Client: What is the target, and where is its site?

Consultant: It is a LysR family transcriptional regulator from Lactobacillaceae, possibly just one domain. The site spans its last helix, its N-terminus and a short stretch in between.

Client: Here is the target: MNLDQLKVFLTVSELGSFQKAAQANYVSQRAISQQMKRLEDELGVKLFIRGKNRVQLTSAGIFLKSAAKLF

And the starting 74-residue minibinder: SEEEKKFEKFVKQFVKEAKKILKELKDKGSSEKRKALKKLAKKFAKKFEKKNPGALSKKTVLKILFNNIKFMMQ

Structure prediction before any mutation:
Amino acid sequence: MNLDQLKVFLTVSELGSFQKAAQANYVSQRAISQQMKRLEDELGVKLFIRGKNRVQLTSAGIFLKSAAKLF
Amino acid sequence: SEEEKKFEKFVKQFVKEAKKILKELKDKGSSEKRKALKKLAKKFAKKFEKKNPGALSKKTVLKILFNNIKFMMQ
């Protein structure tokens, strides 16, 4: 896990949208989604609740958000 | 959210104690610092599980804390 992954994670979480985070980072929405899936795989835990129209965090996602803001 | 505030308070305490350890070990190598912080993360993961049963596994808390420790040593 690196600082760029955490920054993108925070952007997705704060904007509530993969699309808006993709626009902010000048990449495709698929690239953001793949980067977040890679982060989940590295941590061995889901960070986002699947099947929702809006970005929602799991409890692990909320914990990571809290940690990333303070480190 | 109330869950977010609770987690932030917990992480703030971890960061405070981690900074104290790094200050105490300022003249030591990265391996010694990492070992001490990993021990602290294990202690805090156990503490989190007791205070927040069922919220996150001890393993998940440890993984997140340990992966963030690297940024404290930069």
């Amino acid at each position: 896990m690196n600082l760029d992954q955490l920054k993108v994670f925070l952007t997705v979480s704060e904007l509530g949208s993969f699309q808006k985070a993709a626009q902010a980072n000048y990449v495709s929405q698929r690239a953001i989604s793949q980067q977040m899936k890679r982060l989940e795989d590295e941590l061995g835990v889901k960070l986002f609740i699947r099947g929702k129209n809006r970005v929602q965090l799991t409890s692990a996602g909320i914990f990571l958000k809290s940690a990333a803001k303070l480190f | 959210s109330e869950e977010e505030k609770k987690f932030e308070k917990f992480v703030k305490q971890f960061v405070k104690e981690a900074k104290k350890i790094l200050k105490e070990l300022k003249d030591k190598g990265s391996s010694e610092k990492r070992k001490a912080l990993k021990k602290l993360a294990k202690k805090f993961a156990k503490k989190f599980e007791k205070k927040n049963p069922g919220a996150l596994s001890k393993k998940t808390v440890l993984k997140i804390l340990f992966n963030n420790i690297k940024f404290m040593m930069q």

Consultant: Every structure and binding verdict here is computed, not measured. Each variant is built on the incumbent, the best design so far, and compared with it.

Client: Binder Asn68, in helix 3, touches target Phe71. Does asparagine 68 to tryptophan weaken or strengthen association?

Consultant: Neither, as predicted. The larger ring adds target Ala67, but binder Phe14 and Val15 lose target Phe71, which may cancel the benefit.

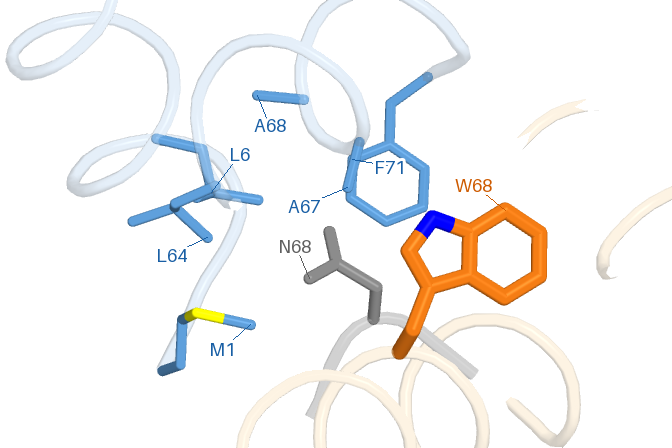
Asparagine 68 to tryptophan near target Ala67 and Phe71, with the old side chain gray, the new orange and target residues blue. The close-ups each come from a single predicted structure, whose polar contacts are dashed; the text counts only contacts that most of the models share.

Client: In helix 1, binder Phe7 rests on target Ser59, Ile62 and Phe63. Is phenylalanine 7 to serine a gain or a loss?

Consultant: A predicted wash. Serine keeps only Phe63, suggesting the ring is dispensable despite its broad contact.

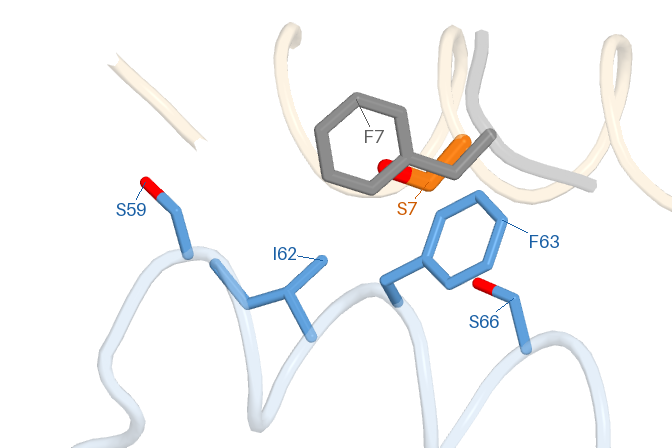
Phenylalanine 7 to serine beside target Ser59, Ile62 and Phe63.

Client: Binder Phe48, in helix 2, meets target Phe63. Should phenylalanine 48 to glycine leave binding intact?

Consultant: Intact, by prediction. Glycine makes no lasting contact, but other binder residues covering Phe63 may suffice.

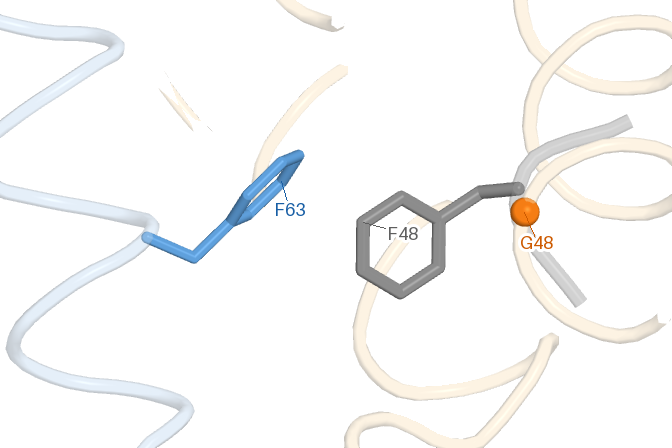
Phenylalanine 48 to glycine beside target Phe63.

Client: Take glutamate 3 to arginine, valine 11 to alanine and phenylalanine 14 to tyrosine. On the target, Glu3 hydrogen-bonds to Ser59, Val11 touches Phe63, Ala67 and Leu70, and Phe14 touches Phe71. Should this bind worse than the incumbent?

Consultant: Yes, it is predicted worse. Arginine keeps the hydrogen bond and adds target Ile62, but alanine retains only Ala67 and tyrosine loses contact. Thinner nonpolar packing is a plausible cause, though no mutation is isolated.

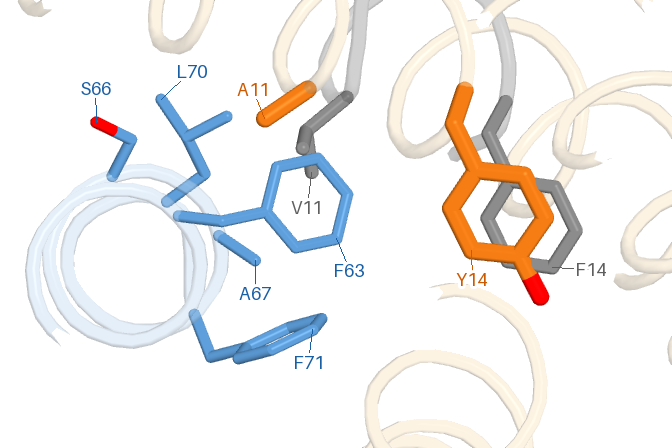
Valine 11 to alanine and phenylalanine 14 to tyrosine near target Phe63, Ala67 and Phe71.

Client: In helix 3, binder Val61 and Ile64 touch target Phe63, Ile64 also meets target Leu64, and binder Phe71 lies against target Met1, Asn2, Leu3 and Leu6. Do valine 61 to arginine, isoleucine 64 to leucine and phenylalanine 71 to tyrosine weaken or strengthen association?

Consultant: They are predicted to weaken it greatly, leaving no reliable binding geometry. Burying arginine's charge against Phe63 could be costly, but any of the mutations might contribute.

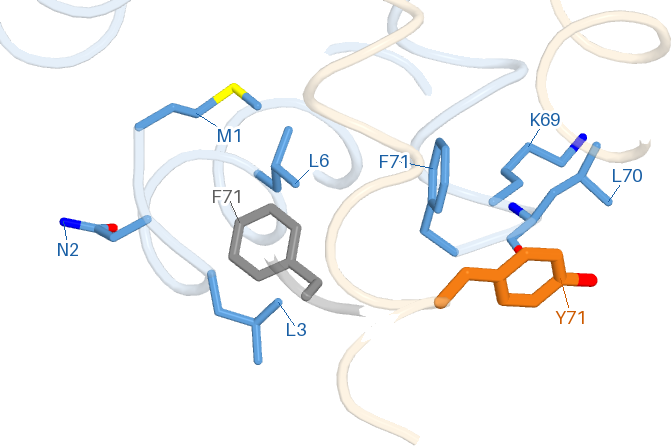
Phenylalanine 71 to tyrosine, overlaid on the earlier pose, near target Met1, Asn2, Leu3 and Leu6.

Client: Is phenylalanine 71 to tyrosine alone, at that N-terminal patch, a gain or a loss?

Consultant: Seemingly neither, in the model. Tyrosine hydrogen-bonds to the target backbone at Met1 and Leu3, perhaps merely replacing bonds to water. That points to position 61 or 64 in the previous loss.

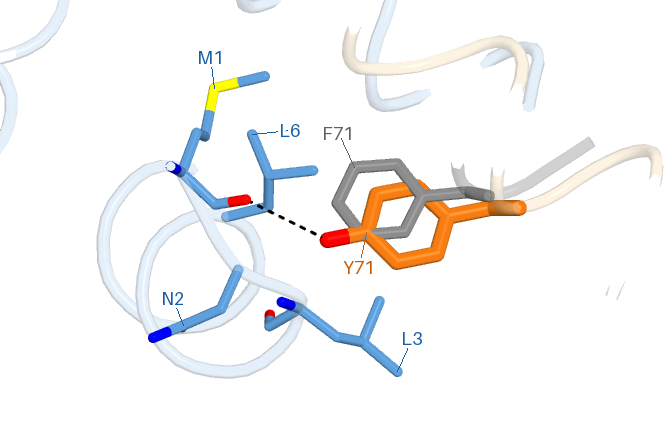
Phenylalanine 71 to tyrosine among target Met1, Asn2, Leu3 and Leu6.

Client: Binder Glu3 hydrogen-bonds to target Ser59. Should glutamate 3 to glutamine change binding?

Consultant: No change is predicted. The amide keeps that bond, so the charge appears unnecessary.

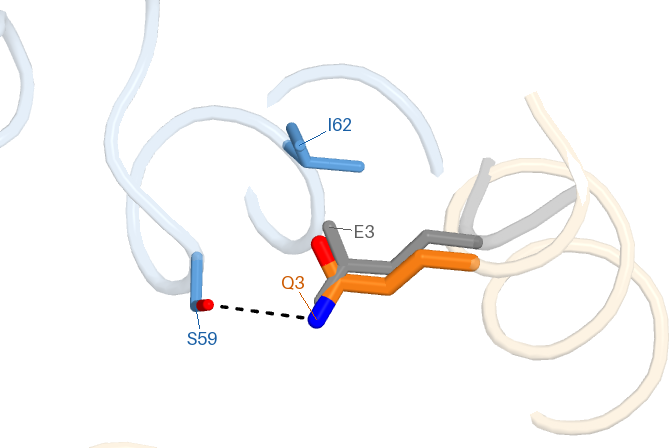
Glutamate 3 to glutamine near target Ser59 and Ile62.

Client: Binder Val15 touches target Phe71. Should valine 15 to leucine bind worse than the incumbent?

Consultant: No, it is expected to bind about the same. Leucine also reaches target Leu70, perhaps too peripheral a contact to matter.

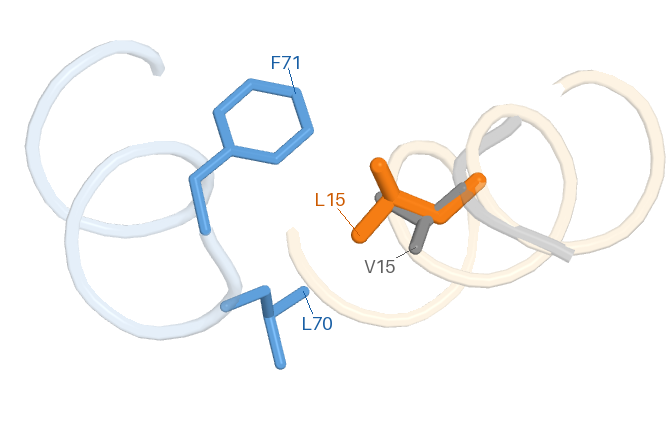
Valine 15 to leucine beside target Leu70 and Phe71.

Client: Binder Val11 sits against target Phe63, Ala67 and Leu70. Does valine 11 to leucine weaken or strengthen association?

Consultant: It strengthens predicted association, giving a new incumbent. Leucine keeps Phe63 and Ala67 and trades Leu70 for Ser66, although binder Glu8 loses its salt bridge to target Lys69. The longer side chain probably fills this nonpolar space better, consistent with the earlier loss involving alanine.

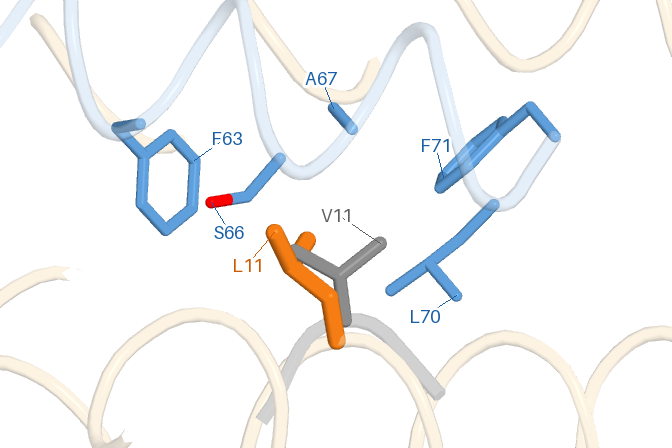
Valine 11 to leucine against target Phe63, Ser66 and Ala67.

Client: In this incumbent, binder Glu4 touches target Ile62. Is glutamate 4 to tyrosine a gain or a loss?

Consultant: A computed wash. The ring spreads over target Ile62, Lys65 and Ser66, but may bury little on this partly polar edge.

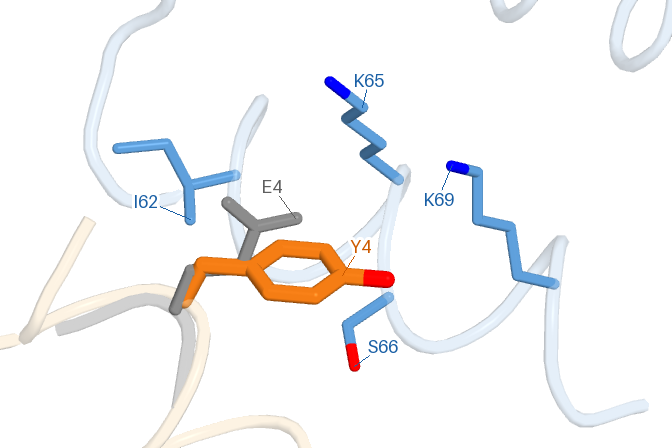
Glutamate 4 to tyrosine near target Ile62, Lys65 and Ser66.

Client: Binder loop residue Leu56 contacts target Ser59, Ala60 and Phe63, binder Ile69 grazes target Phe71, and binder Phe71 covers the target's N-terminus. Should leucine 56 to isoleucine, isoleucine 69 to leucine and phenylalanine 71 to leucine change binding?

Consultant: Yes, much for the better by prediction, and all three join Leu11 in the incumbent. Ile56 keeps the same partners, Leu69 settles against target Phe71, and Leu71 retains only target Asn2. Helix 3 may seat better, but the contacts neither explain so large a gain nor single out a mutation.

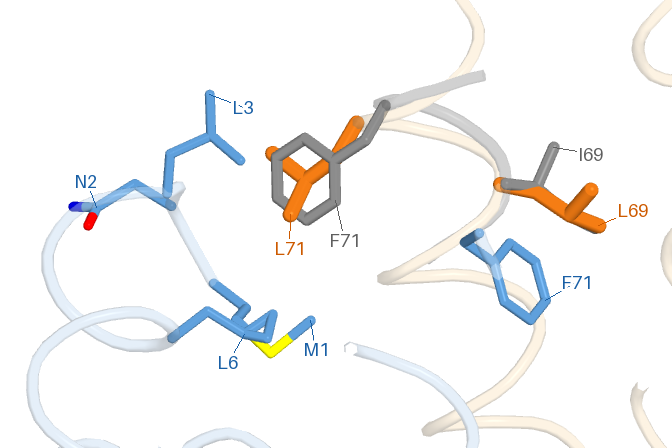
Phenylalanine 71 to leucine and isoleucine 69 to leucine near target Asn2 and Phe71.

Client: Now glutamate 3 to alanine, glutamate 4 to serine and isoleucine 56 to threonine. On the target, Glu3 bonds to Ser59, Glu4 touches Ile62 and pairs with Lys65 and Lys69, and Ile56 covers Ser59, Ala60 and Phe63. Should this bind worse?

Consultant: Yes, far worse in the prediction. Alanine touches only Ile62, serine forfeits the salt bridges, and threonine hydrogen-bonds to Ser59 and the Ala60 backbone but leaves Phe63. Those bonds apparently cannot offset the combined losses.

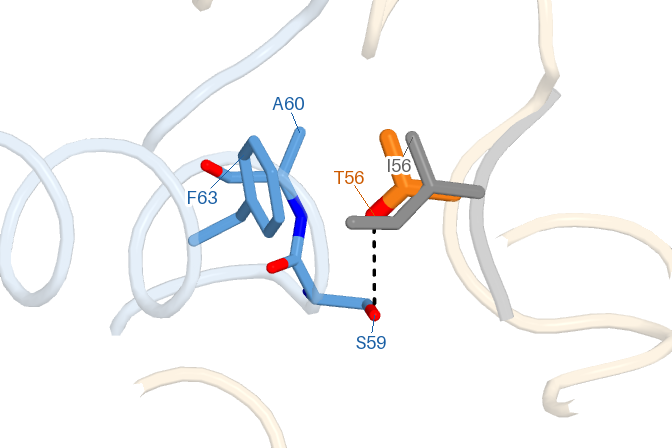
Isoleucine 56 to threonine beside target Ser59, Ala60 and Phe63.

Client: On the target, binder Phe7 touches Ser59, Ile62 and Phe63, Glu8 touches Ser66 and Leu70 and pairs with Lys69, and Phe14 meets Phe71. Do phenylalanine 7 to leucine, glutamate 8 to aspartate and phenylalanine 14 to tyrosine weaken or strengthen association?

Consultant: They sharply weaken predicted association. Leucine touches target Phe63 and Ser66, while aspartate and tyrosine lose contact. Since position 7 tolerated serine earlier, I suspect the shorter acid or the added hydroxyl, without separating them.

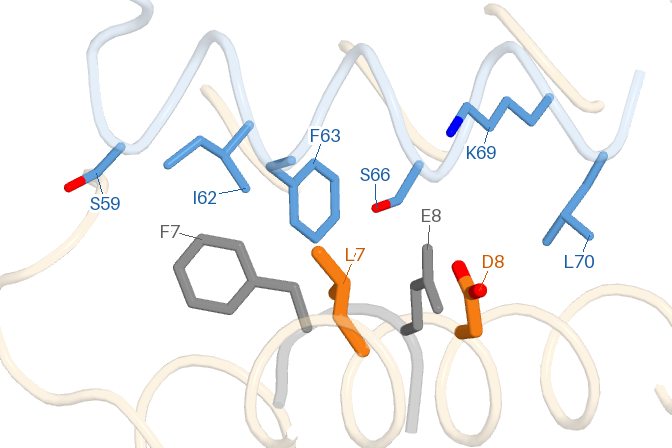
Phenylalanine 7 to leucine and glutamate 8 to aspartate near target Phe63, Ser66 and Lys69.

Client: Are glutamate 3 to aspartate, phenylalanine 14 to methionine and isoleucine 56 to aspartate a gain or a loss? The old residues meet target Ser59, Phe71 and the patch around Ala60, respectively.

Consultant: A large predicted loss, with no trustworthy pose. A carboxylate at 56 would shed water to face target Phe63, a plausible penalty, though the other mutations may share responsibility.

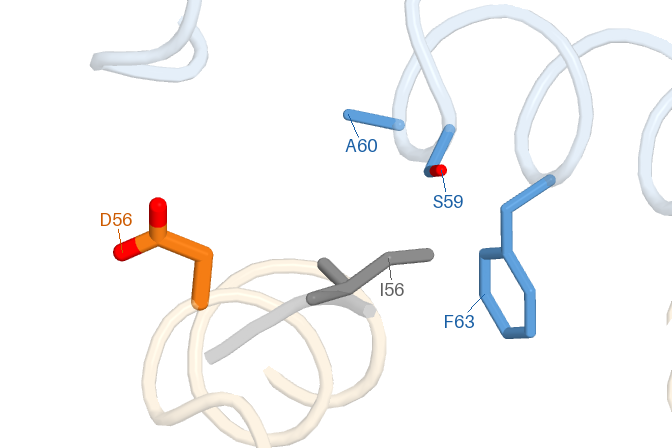
Isoleucine 56 to aspartate, overlaid on the earlier pose, near target Ser59, Ala60 and Phe63.

Client: Binder Leu69 rests on target Phe71. Should leucine 69 to aspartate leave binding intact?

Consultant: No, the prediction changes for the worse. Aspartate makes no lasting contact, and binder Glu4 and Glu8 lose some of theirs. A charge probably cannot replace nonpolar packing against that ring.

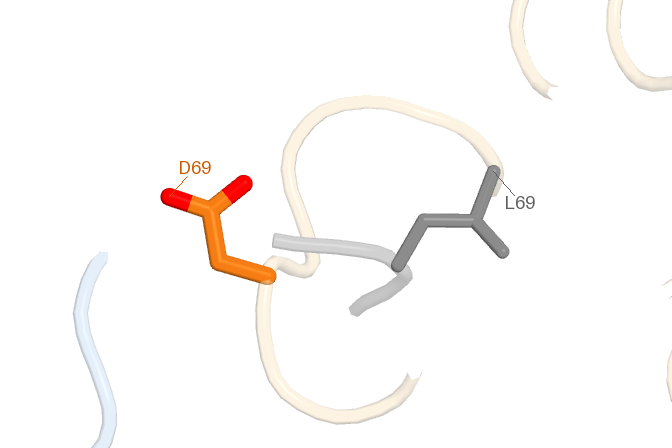
Leucine 69 to aspartate, with the old binder laid onto the new pose and no target residue close enough to draw.

Client: Binder Glu4 meets target Ile62, Lys65 and Lys69, Ile64 meets target Phe63 and Leu64, and Leu69 meets target Phe71. Should glutamate 4 to aspartate, isoleucine 64 to lysine and leucine 69 to glycine bind worse than the incumbent?

Consultant: Yes, far worse as modelled, with no credible placement. Lysine would bring charge into a hydrophobic patch, and glycine removes packing and may loosen the helix. Their shares are unknown.

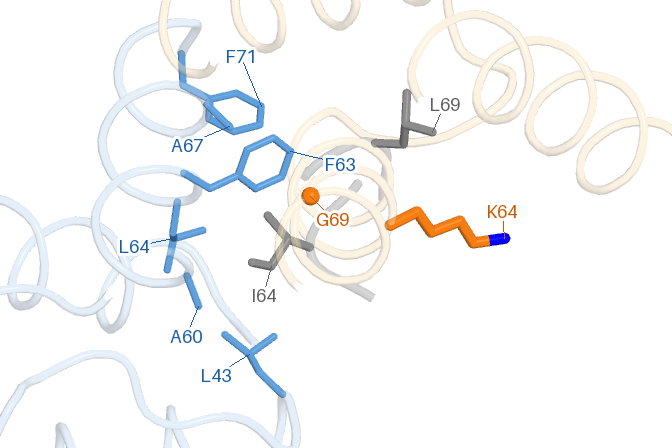
Isoleucine 64 to lysine and leucine 69 to glycine near target Phe63, Leu64 and Phe71.

Client: Binder Asn68 still touches target Phe71. Does asparagine 68 to methionine weaken or strengthen association?

Consultant: It strengthens computed association and becomes the incumbent. Methionine contacts target Ala67 and Phe71, and binder Leu71 also reaches that ring. Tryptophan had the same partners without benefit, so flexibility may matter, although the surrounding binder differed then.

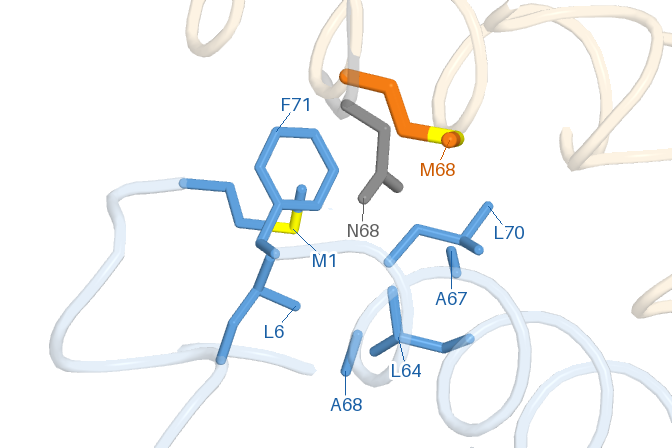
Asparagine 68 to methionine beside target Ala67 and Phe71.

Client: Binder Ile64 lies against target Phe63. Is isoleucine 64 to asparagine a gain or a loss?

Consultant: A large predicted loss, leaving no dependable pose. This lone mutation suggests that the aromatic patch needs a well-fitting nonpolar partner, and an amide there would lack hydrogen bonds.

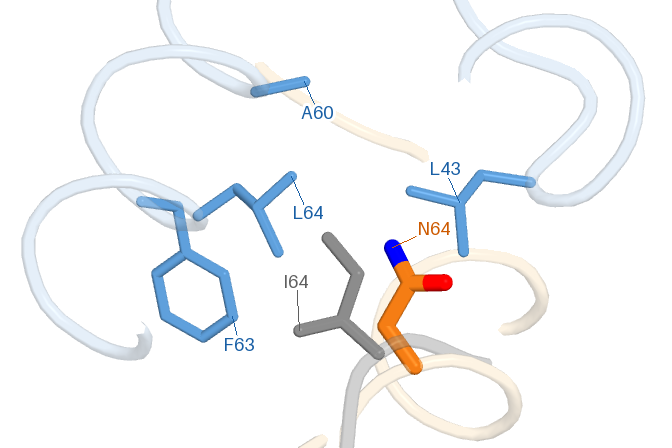
Isoleucine 64 to asparagine, overlaid on the earlier pose, near target Phe63 and Leu64.

Client: Which design is best overall?

Consultant: The one carrying binder Leu11, Ile56, Met68, Leu69 and Leu71. Its modelled interface is confident, and it is predicted to bind far better than the start.

Its sequence is: SEEEKKFEKFLKQFVKEAKKILKELKDKGSSEKRKALKKLAKKFAKKFEKKNPGAISKKTVLKILFNMLKLMMQ

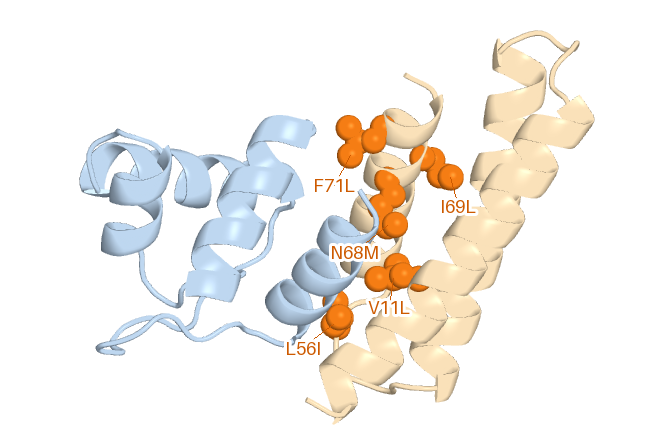
The final complex, with the target pale blue, the binder pale orange and side chains differing from the start as orange spheres.

Client: What does this target want from a binder?

Consultant: The predictions favor aliphatic side chains around target Phe63, Ala67 and Phe71. Single mutations support isoleucine at binder position 64, leucine at 11 and 69, and methionine at 68. Isoleucine at 56, valine at 61 and leucine at 71 have support only from combined mutations, as does keeping glutamates at 4 and 8 near target Lys65 and Lys69, and position 4 also tolerates tyrosine. The binder's rings at 7 and 48 each look dispensable in the starting design, and extra bulk at 15 brings no predicted gain. Avoid polar or charged residues at 64 and 69, and probably at 56 and 61.